# Side-chain replacements in a minibinder against a Pseudoalteromonas Lcl domain protein

The target was the Lcl C-terminal domain-containing protein from Pseudoalteromonas.

Target sequence: MKLKLLYALATISLSFNIAAAQTCYDGADTTTPTDRFTINTDGTVSDTETGLMWQRCSYGQTYNTETKLCEGSTPSLTWQEALRGAKNDTTADYDDWQMPNIKELASILEHSCTEPSINEEVFFGTKLQNYWSNTSGVSTMSSAWVYQFDSGLNSLHAKTSNVYLRLVRYEE

Starting minibinder: QRPLTPNEQKPKIVLKIRYLYRGIVTPEEFNELMNAAYDAVPPEELAGLSVEEGADKIEPVFAELYAKR

Computed backbone of the complex, before any changes:
């Protein structure tokens, strides 16, 4: 019976790293292994599985090519400010940056980890908070989908909310 | 170090339940069921609980919602 099997599964223990760091399951298959990505020298990341290119830093930060760190503050933005931010961004001399749709944003979640639910080797400094998608709610056009990178859950948020942003483009 | 708030507990509880249901539910189903489980459990019932105790409150609700689908 299904319920008895669920009780057996409930005894699985989590292994935790130190309290100030990301928590991941030991031995779980990762969904975003580091070798899936090419970390470019210009602050971009090429995802070989999806053909997407991501900015390594959250929107508002500047990638320092000498130190290989993201510098500066990361603003939270309204949905319309985030759309404008994507349109105006010229990181690495590209002019086709976009706010990701919800499926593109989901593609970089690391389901085996929390706090953050992302590969921190590739996307270090990801906020433990919501990130915008350009996917509006089907029956609530005043809202759009976000992913919260502390837990890896999605939800609808009013477009007037202040939410973080990571920019993406189609490589090729 | 102070006890975890419900918001600080939630990512750890979510990870634990995601692992338990890996390969059983799709990511989209997981998000729907987890959000519904948290909507069904009053936040005051989670206050002051350990991650394990909070998971013991949330996972049965998740399992019941899963069983009804």
């Amino acid at each position: 019976m299904k319920l008895k099997l669920l009780y057996a599964l409930a005894t699985i223990s989590l292994s935790f790293n130190i309290a100030a760091a990301q928590t991941c399951y030991d031995g779980a298959d990762t969904t975003t292994p580091t070798d899936r990505f090419t970390i470019n020298t210009d602050g971009t990341v090429s995802d070989t599985e999806t053909g997407l290119m991501w900015q390594r830093c959250s929107y508002g930060q500047t990638y320092n090519t000498e130190t290989k760190l993201c510098e500066g503050s990361t603003p939270s933005l309204t949905w319309q400010e985030a759309l404008r931010g994507a349109k105006n961004d010229t990181t690495a001399d590209y002019d086709d940056w976009q706010m990701p749709n919800i499926k593109e944003l989901a593609s970089i979640l690391e389901h085996s980890c929390t706090e953050p639910s992302i590969n921190e080797e590739v996307f270090f400094g990801t906020k433990l908070q919501n990130y915008w998608s350009n996917t509006s709610g089907v029956s609530t056009m005043s809202s759009a989908w976000v992913y919260q990178f502390d837990s890896g859950l999605n939800s609808l948020h009013a477009k007037t909310s202040n939410v973080y942003l990571r920019l993406v483009r189609y490589e090729e | 170090q102070r006890p975890l708030t419900p918001n600080e507990q939630k990512p750890k509880i979510v990870l634990k339940i995601r692992y338990l249901y890996r390969g059983i539910v799709t990511p989209e189903e997981f998000n729907e069921l987890m959000n519904a489980a948290y909507d069904a459990v009053p936040p005051e019932e989670l206050a002051g609980l350990s991650v394990e105790e909070g998971a013991d409150k949330i996972e049965p609700v998740f399992a019941e919602l899963y069983a009804k689908r």

All structures and binding effects described here were computed, and none was measured.

## Helix 1 and the target's loops

The first mutant, Leu15Gln/Arg18Phe/Tyr21Arg, was strongly disfavored by the calculation relative to the starting design, which remained the incumbent. In the binder's first helix, Leu15 had nestled among target Thr23, Tyr25, Ser112, Cys113 and Thr114. Arg18 had rested on target His111 and hydrogen-bonded to the backbone of Ser151 and Gly152, while Tyr21 had no lasting contact. The mutant could not be placed reliably on the target. Making Leu15 polar or removing the hydrogen-bond donors of Arg18 could each explain this.

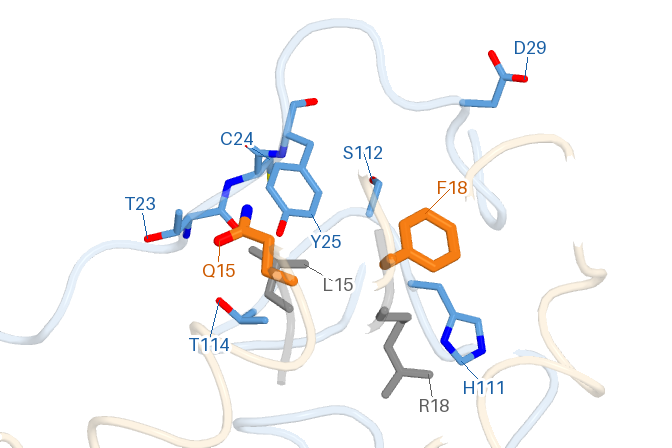
Leu15Gln and Arg18Phe near target Thr23, Tyr25, His111, Ser112 and Thr114, with old side chains gray, new ones orange and target residues blue. Dashes in these pictures mark polar contacts in a single prediction; the description keeps to bonds found in a majority of the models.

Leu15Ala/Leu20Phe was a far poorer predicted binder, with no dependable bound arrangement. Alanine would leave much of the space around Leu15 empty. Since binder Leu20 had no regular contact to lose, that gap was the likelier cause, though it was not tested alone.

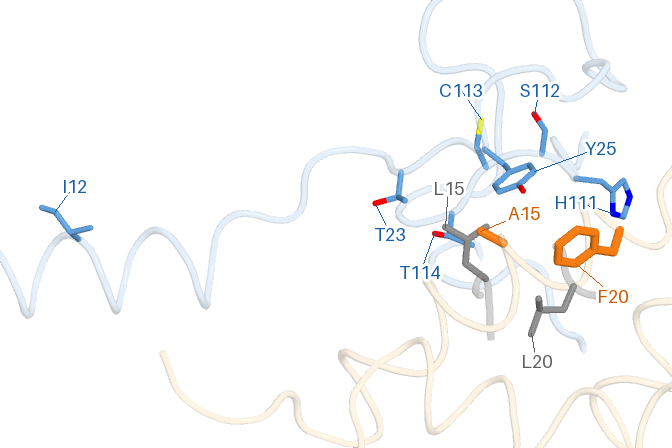
Leu15Ala and Leu20Phe with target Thr23, Tyr25 and His111 through Thr114.

Pro11Lys/Tyr21Leu underperformed badly in silico. Binder Pro11 had fitted against target Glu115, Asp150 and Ser151, its backbone hydrogen-bonding to Thr114, whereas Tyr21 lay outside the interface. Lysine might seem suited to those acidic neighbors, but no credible complex emerged. Proline's compact ring may have mattered more than charge.

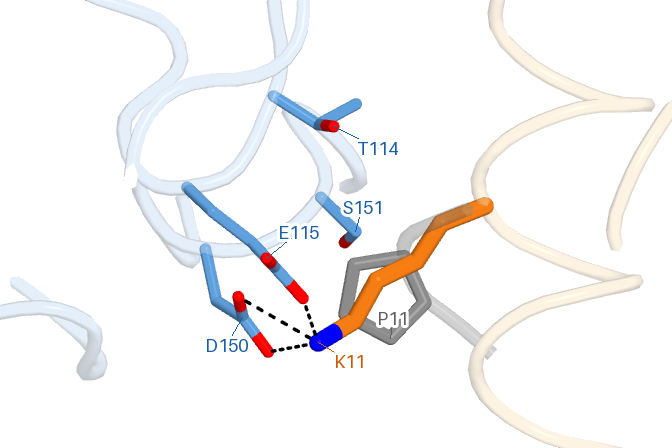
Pro11Lys beside target Thr114, Glu115, Asp150 and Ser151.

Val14Phe/Leu20Tyr was computed to be highly unfavorable. Binder Val14 had sat against target Ser151 and Leu153, and with the two aromatic replacements the binding position became uncertain. A ring may have been too large for valine's space, although a contribution from the noncontacting position 20 could not be excluded.

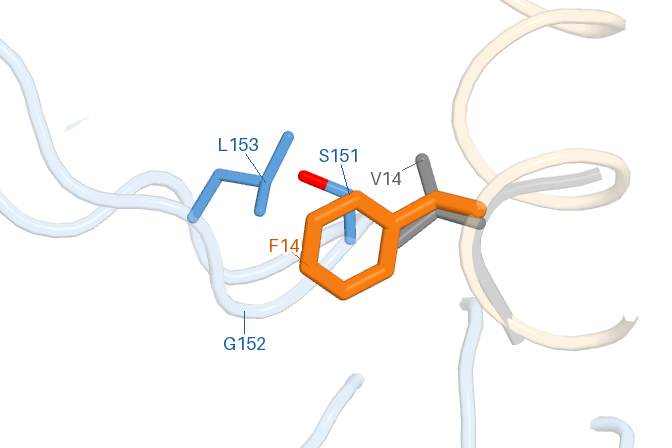
Val14Phe, laid onto the earlier design's pose, with target Ser151, Gly152 and Leu153.

Arg18His was disfavored by the calculation, though less severely than the preceding mutants. This lone replacement left the binder without a well-defined placement. Histidine probably could not match arginine's ability to lie along target His111 while reaching the backbone carbonyls of Ser151 and Gly152.

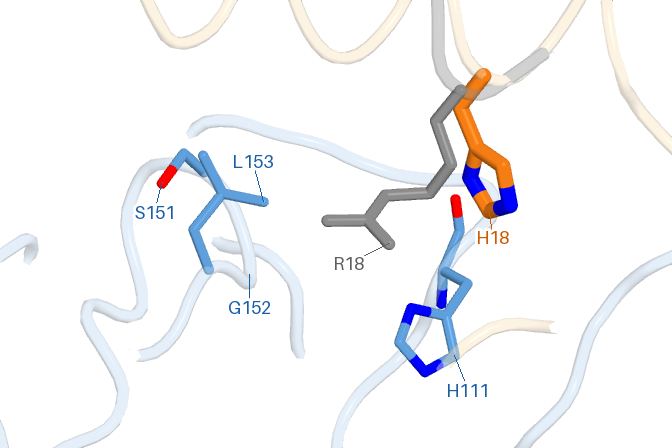
Arg18His among target His111, Ser151, Gly152 and Leu153.

Tyr19His outperformed the starting design in silico and became the incumbent. Binder Tyr19 had touched target Tyr25 and Ala28, and histidine kept only the Tyr25 contact. The smaller, more polar ring may have suited this spot, but no new interaction accounted for the gain.

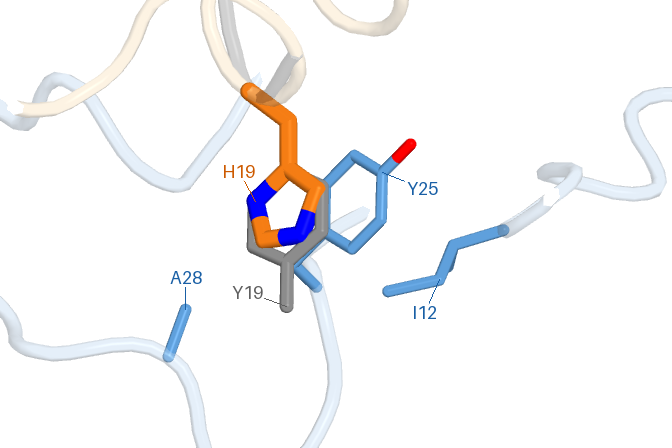
Tyr19His near target Tyr25 and Ala28.

## Helices 1 and 2 around target Leu153

Asn31Tyr was a much poorer predicted binder than the incumbent. In the binder's second helix, Asn31 had lain against target Leu153 and Asn154. Tyrosine yielded no trustworthy complex, suggesting that a bulky ring did not fit against this strand.

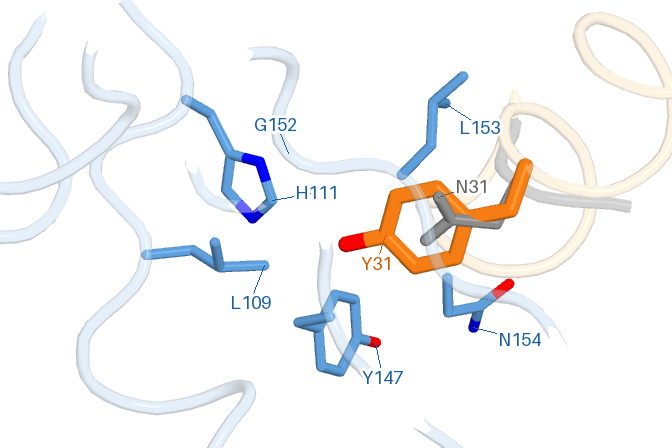
Asn31Tyr with target Tyr147, Leu153 and Asn154.

The calculation strongly disfavored Pro11His. The binder's fit against target Thr114, Glu115, Asp150 and Ser151 gave way to an uncertain placement. This time proline was replaced alone, supporting the inference that the site needed its small size or backbone rigidity, which both histidine and lysine lack.

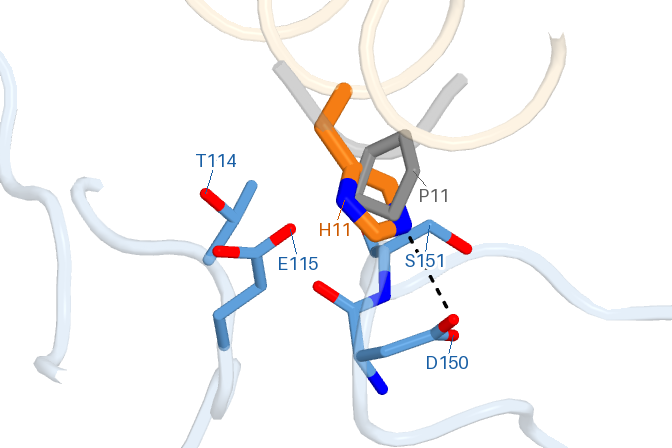
Pro11His beside target Thr114, Glu115, Asp150 and Ser151.

Lys10Met/Leu20Met/Asn31Tyr fell far short of the incumbent in silico and had no reliable docking position. Binder Lys10 had only grazed target Leu153, and Leu20 had made no steady contact. Asn31Tyr had already been damaging alone, so the result showed only that the methionines did not rescue it.

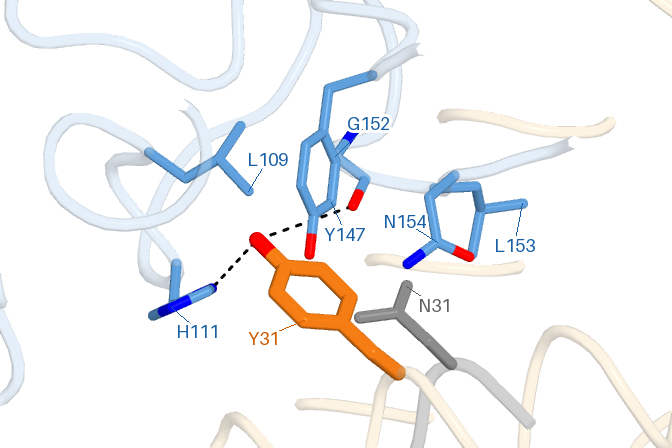
Asn31Tyr in the triple mutant, with target Tyr147, Leu153 and Asn154.

Lys16Ile/Asn31Asp was computed to be favorable and became the new incumbent. Binder Ile16, like the lysine before it, merely brushed target Tyr25. Asp31 stayed against target Asn154, left Leu153 and gained a hydrogen bond to Tyr147, whose hydroxyl is a natural partner for a carboxylate. The binder also shifted, and Arg18 lost its bond to the target's Ser151 backbone while keeping the one to Gly152. The Tyr147 bond was a plausible source of the gain, but the two replacements were not separated.

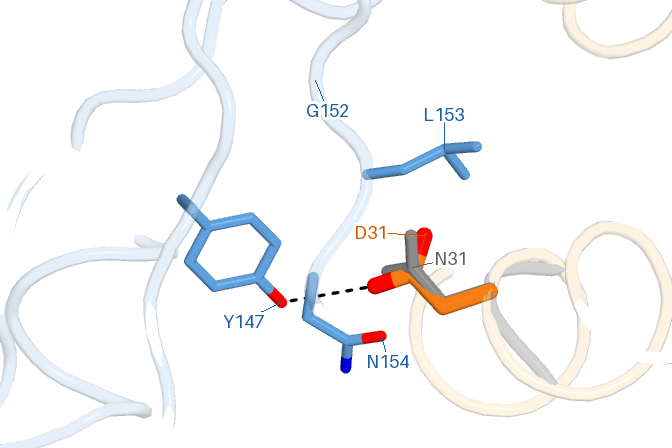
Asn31Asp with target Tyr147, Leu153 and Asn154, the old binder laid onto the new pose.

Lys12Val/Leu20Phe was computed to be very unfavorable, and its placement was unresolved. Binder Lys12 had formed a salt bridge with target Glu115, which valine cannot make. That loss was a reasonable explanation, but Leu20Phe had now appeared in two poor mutants and might have contributed despite lying outside the interface.

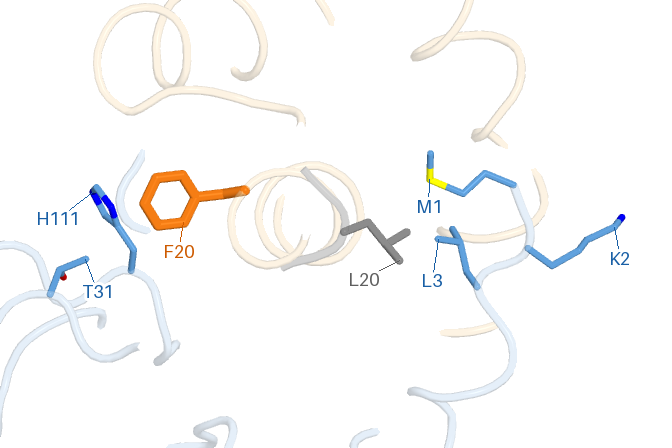
Leu20Phe, laid onto the earlier design's pose, with target Met1, Lys2, Leu3, Thr31 and His111.

## The periphery of helices 1 and 3

Leu20Ala/Asp56Ala/Tyr66Arg was a better predicted binder and took over as the incumbent. Neither position 20 in the binder's first helix nor positions 56 and 66 in its third made sustained target contact before or after. The binder shifted on the target, perhaps through altered packing of its own helices. The contacts did not explain the gain, and no single replacement could be credited.

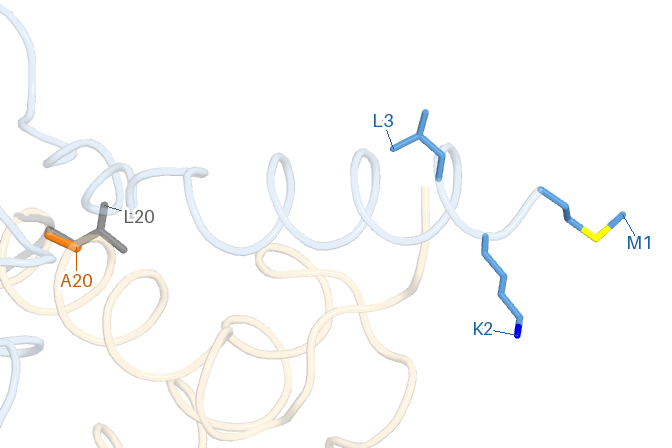
Leu20Ala with target Met1, Lys2 and Leu3.

## Polar and nonpolar contacts of helices 1 and 2

Lys12Leu/Phe30His/Asp31Arg underperformed the incumbent by a wide margin in silico. It removed the lysine paired with target Glu115, put a polar ring where phenylalanine had covered target Leu153, and replaced the carboxylate bonded to target Tyr147 with a long, positive side chain. Any of these could explain why no convincing complex was found.

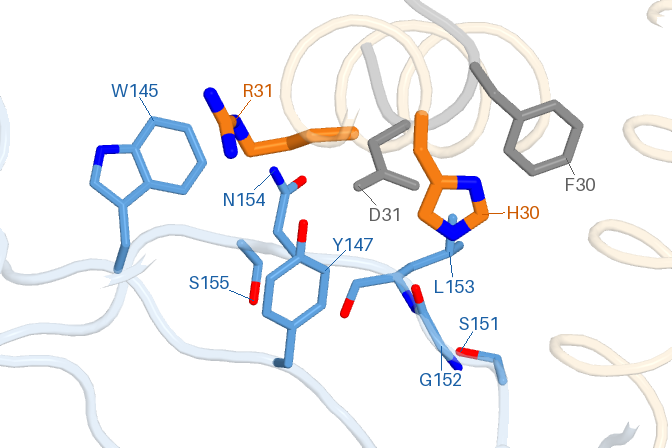
Asp31Arg and Phe30His, laid onto the earlier design's pose, with target Tyr147, Leu153 and Asn154.

Lys10Glu/Arg18Pro was heavily disfavored by the calculation, and the binder adopted a different pose. Position 10 lost its faint contact with target Leu153. Pro18 only skimmed target Val138, whereas arginine had engaged His111 and the Gly152 backbone. Proline cannot donate hydrogen bonds and tends to break helices, making it the likelier cause.

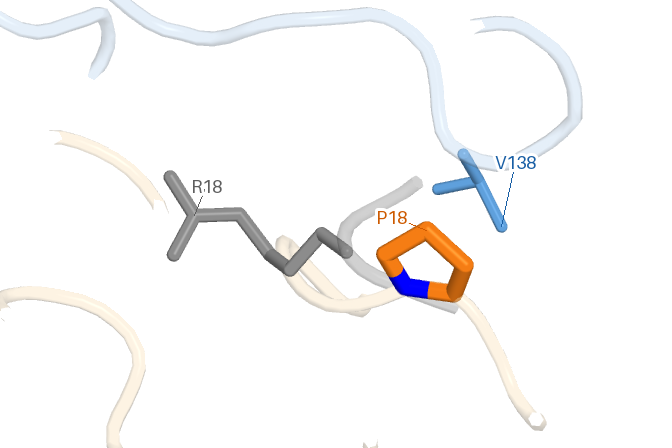
Arg18Pro with target Val138, the old binder laid onto the new pose.

Glu28Asp/Met34Asn was a far poorer predicted binder. Binder Asp28 formed a salt bridge with target Lys103, which glutamate had scarcely reached, and Asn34 still touched target Leu153, as methionine had. A short polar amide is a poor partner for leucine, so weaker hydrophobic burial may have outweighed the new charge pair.

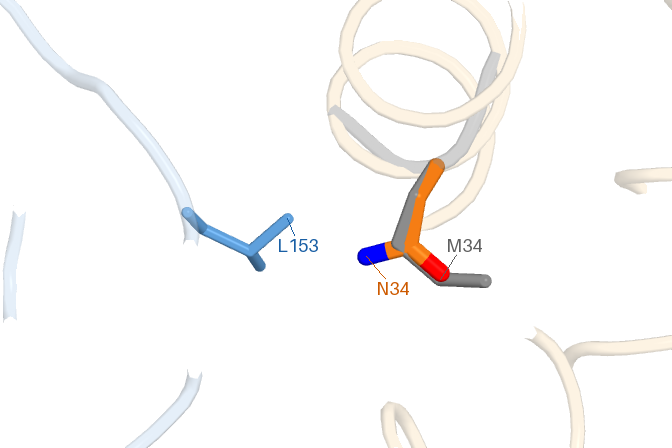
Met34Asn against target Leu153, the old binder laid onto the new pose.

## The resulting complex

The best design carried Lys16Ile/Tyr19His/Leu20Ala/Asn31Asp/Asp56Ala/Tyr66Arg. It far outperformed the starting design in silico, and its interface was predicted with confidence.

Final minibinder: QRPLTPNEQKPKIVLIIRHAYRGIVTPEEFDELMNAAYDAVPPEELAGLSVEEGAAKIEPVFAELRAKR

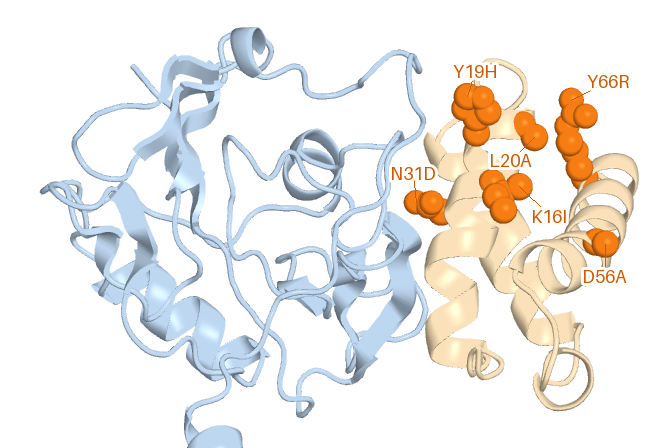
The whole final complex, with the target pale blue, the binder pale orange and side chains that differ from the start as orange spheres.

## What the target wants from a binder

In the binder's first helix, the predictions favored a compact, rigid Pro11 against target Thr114, Glu115, Asp150 and Ser151, and a long, hydrogen-bonding Arg18 spanning target His111 and the Gly152 backbone. They preferred histidine to tyrosine at position 19, beside target Tyr25. Mutants with several replacements also suggested keeping an aliphatic Leu15 between the target's Tyr25 and Cys113 loops, and a positive Lys12 for target Glu115.

Around target Leu153, the predictions favored designs retaining the nonpolar Val14, Phe30 and Met34. The best design also had a short, acidic Asp31 bonded to target Tyr147. Two untested binder residues completed the interface: Pro27 lay against target His111, and Asn35 hydrogen-bonded to both the backbone and side chain of target Asn154.

The clearest replacements to avoid were histidine at binder position 11 or 18 and tyrosine at 31, each disfavored alone. Less directly, the predictions argued against bulk at 14, a small or polar residue at 15, proline at 18 and polar residues at 30 or 34, even when the mutant gained a salt bridge elsewhere.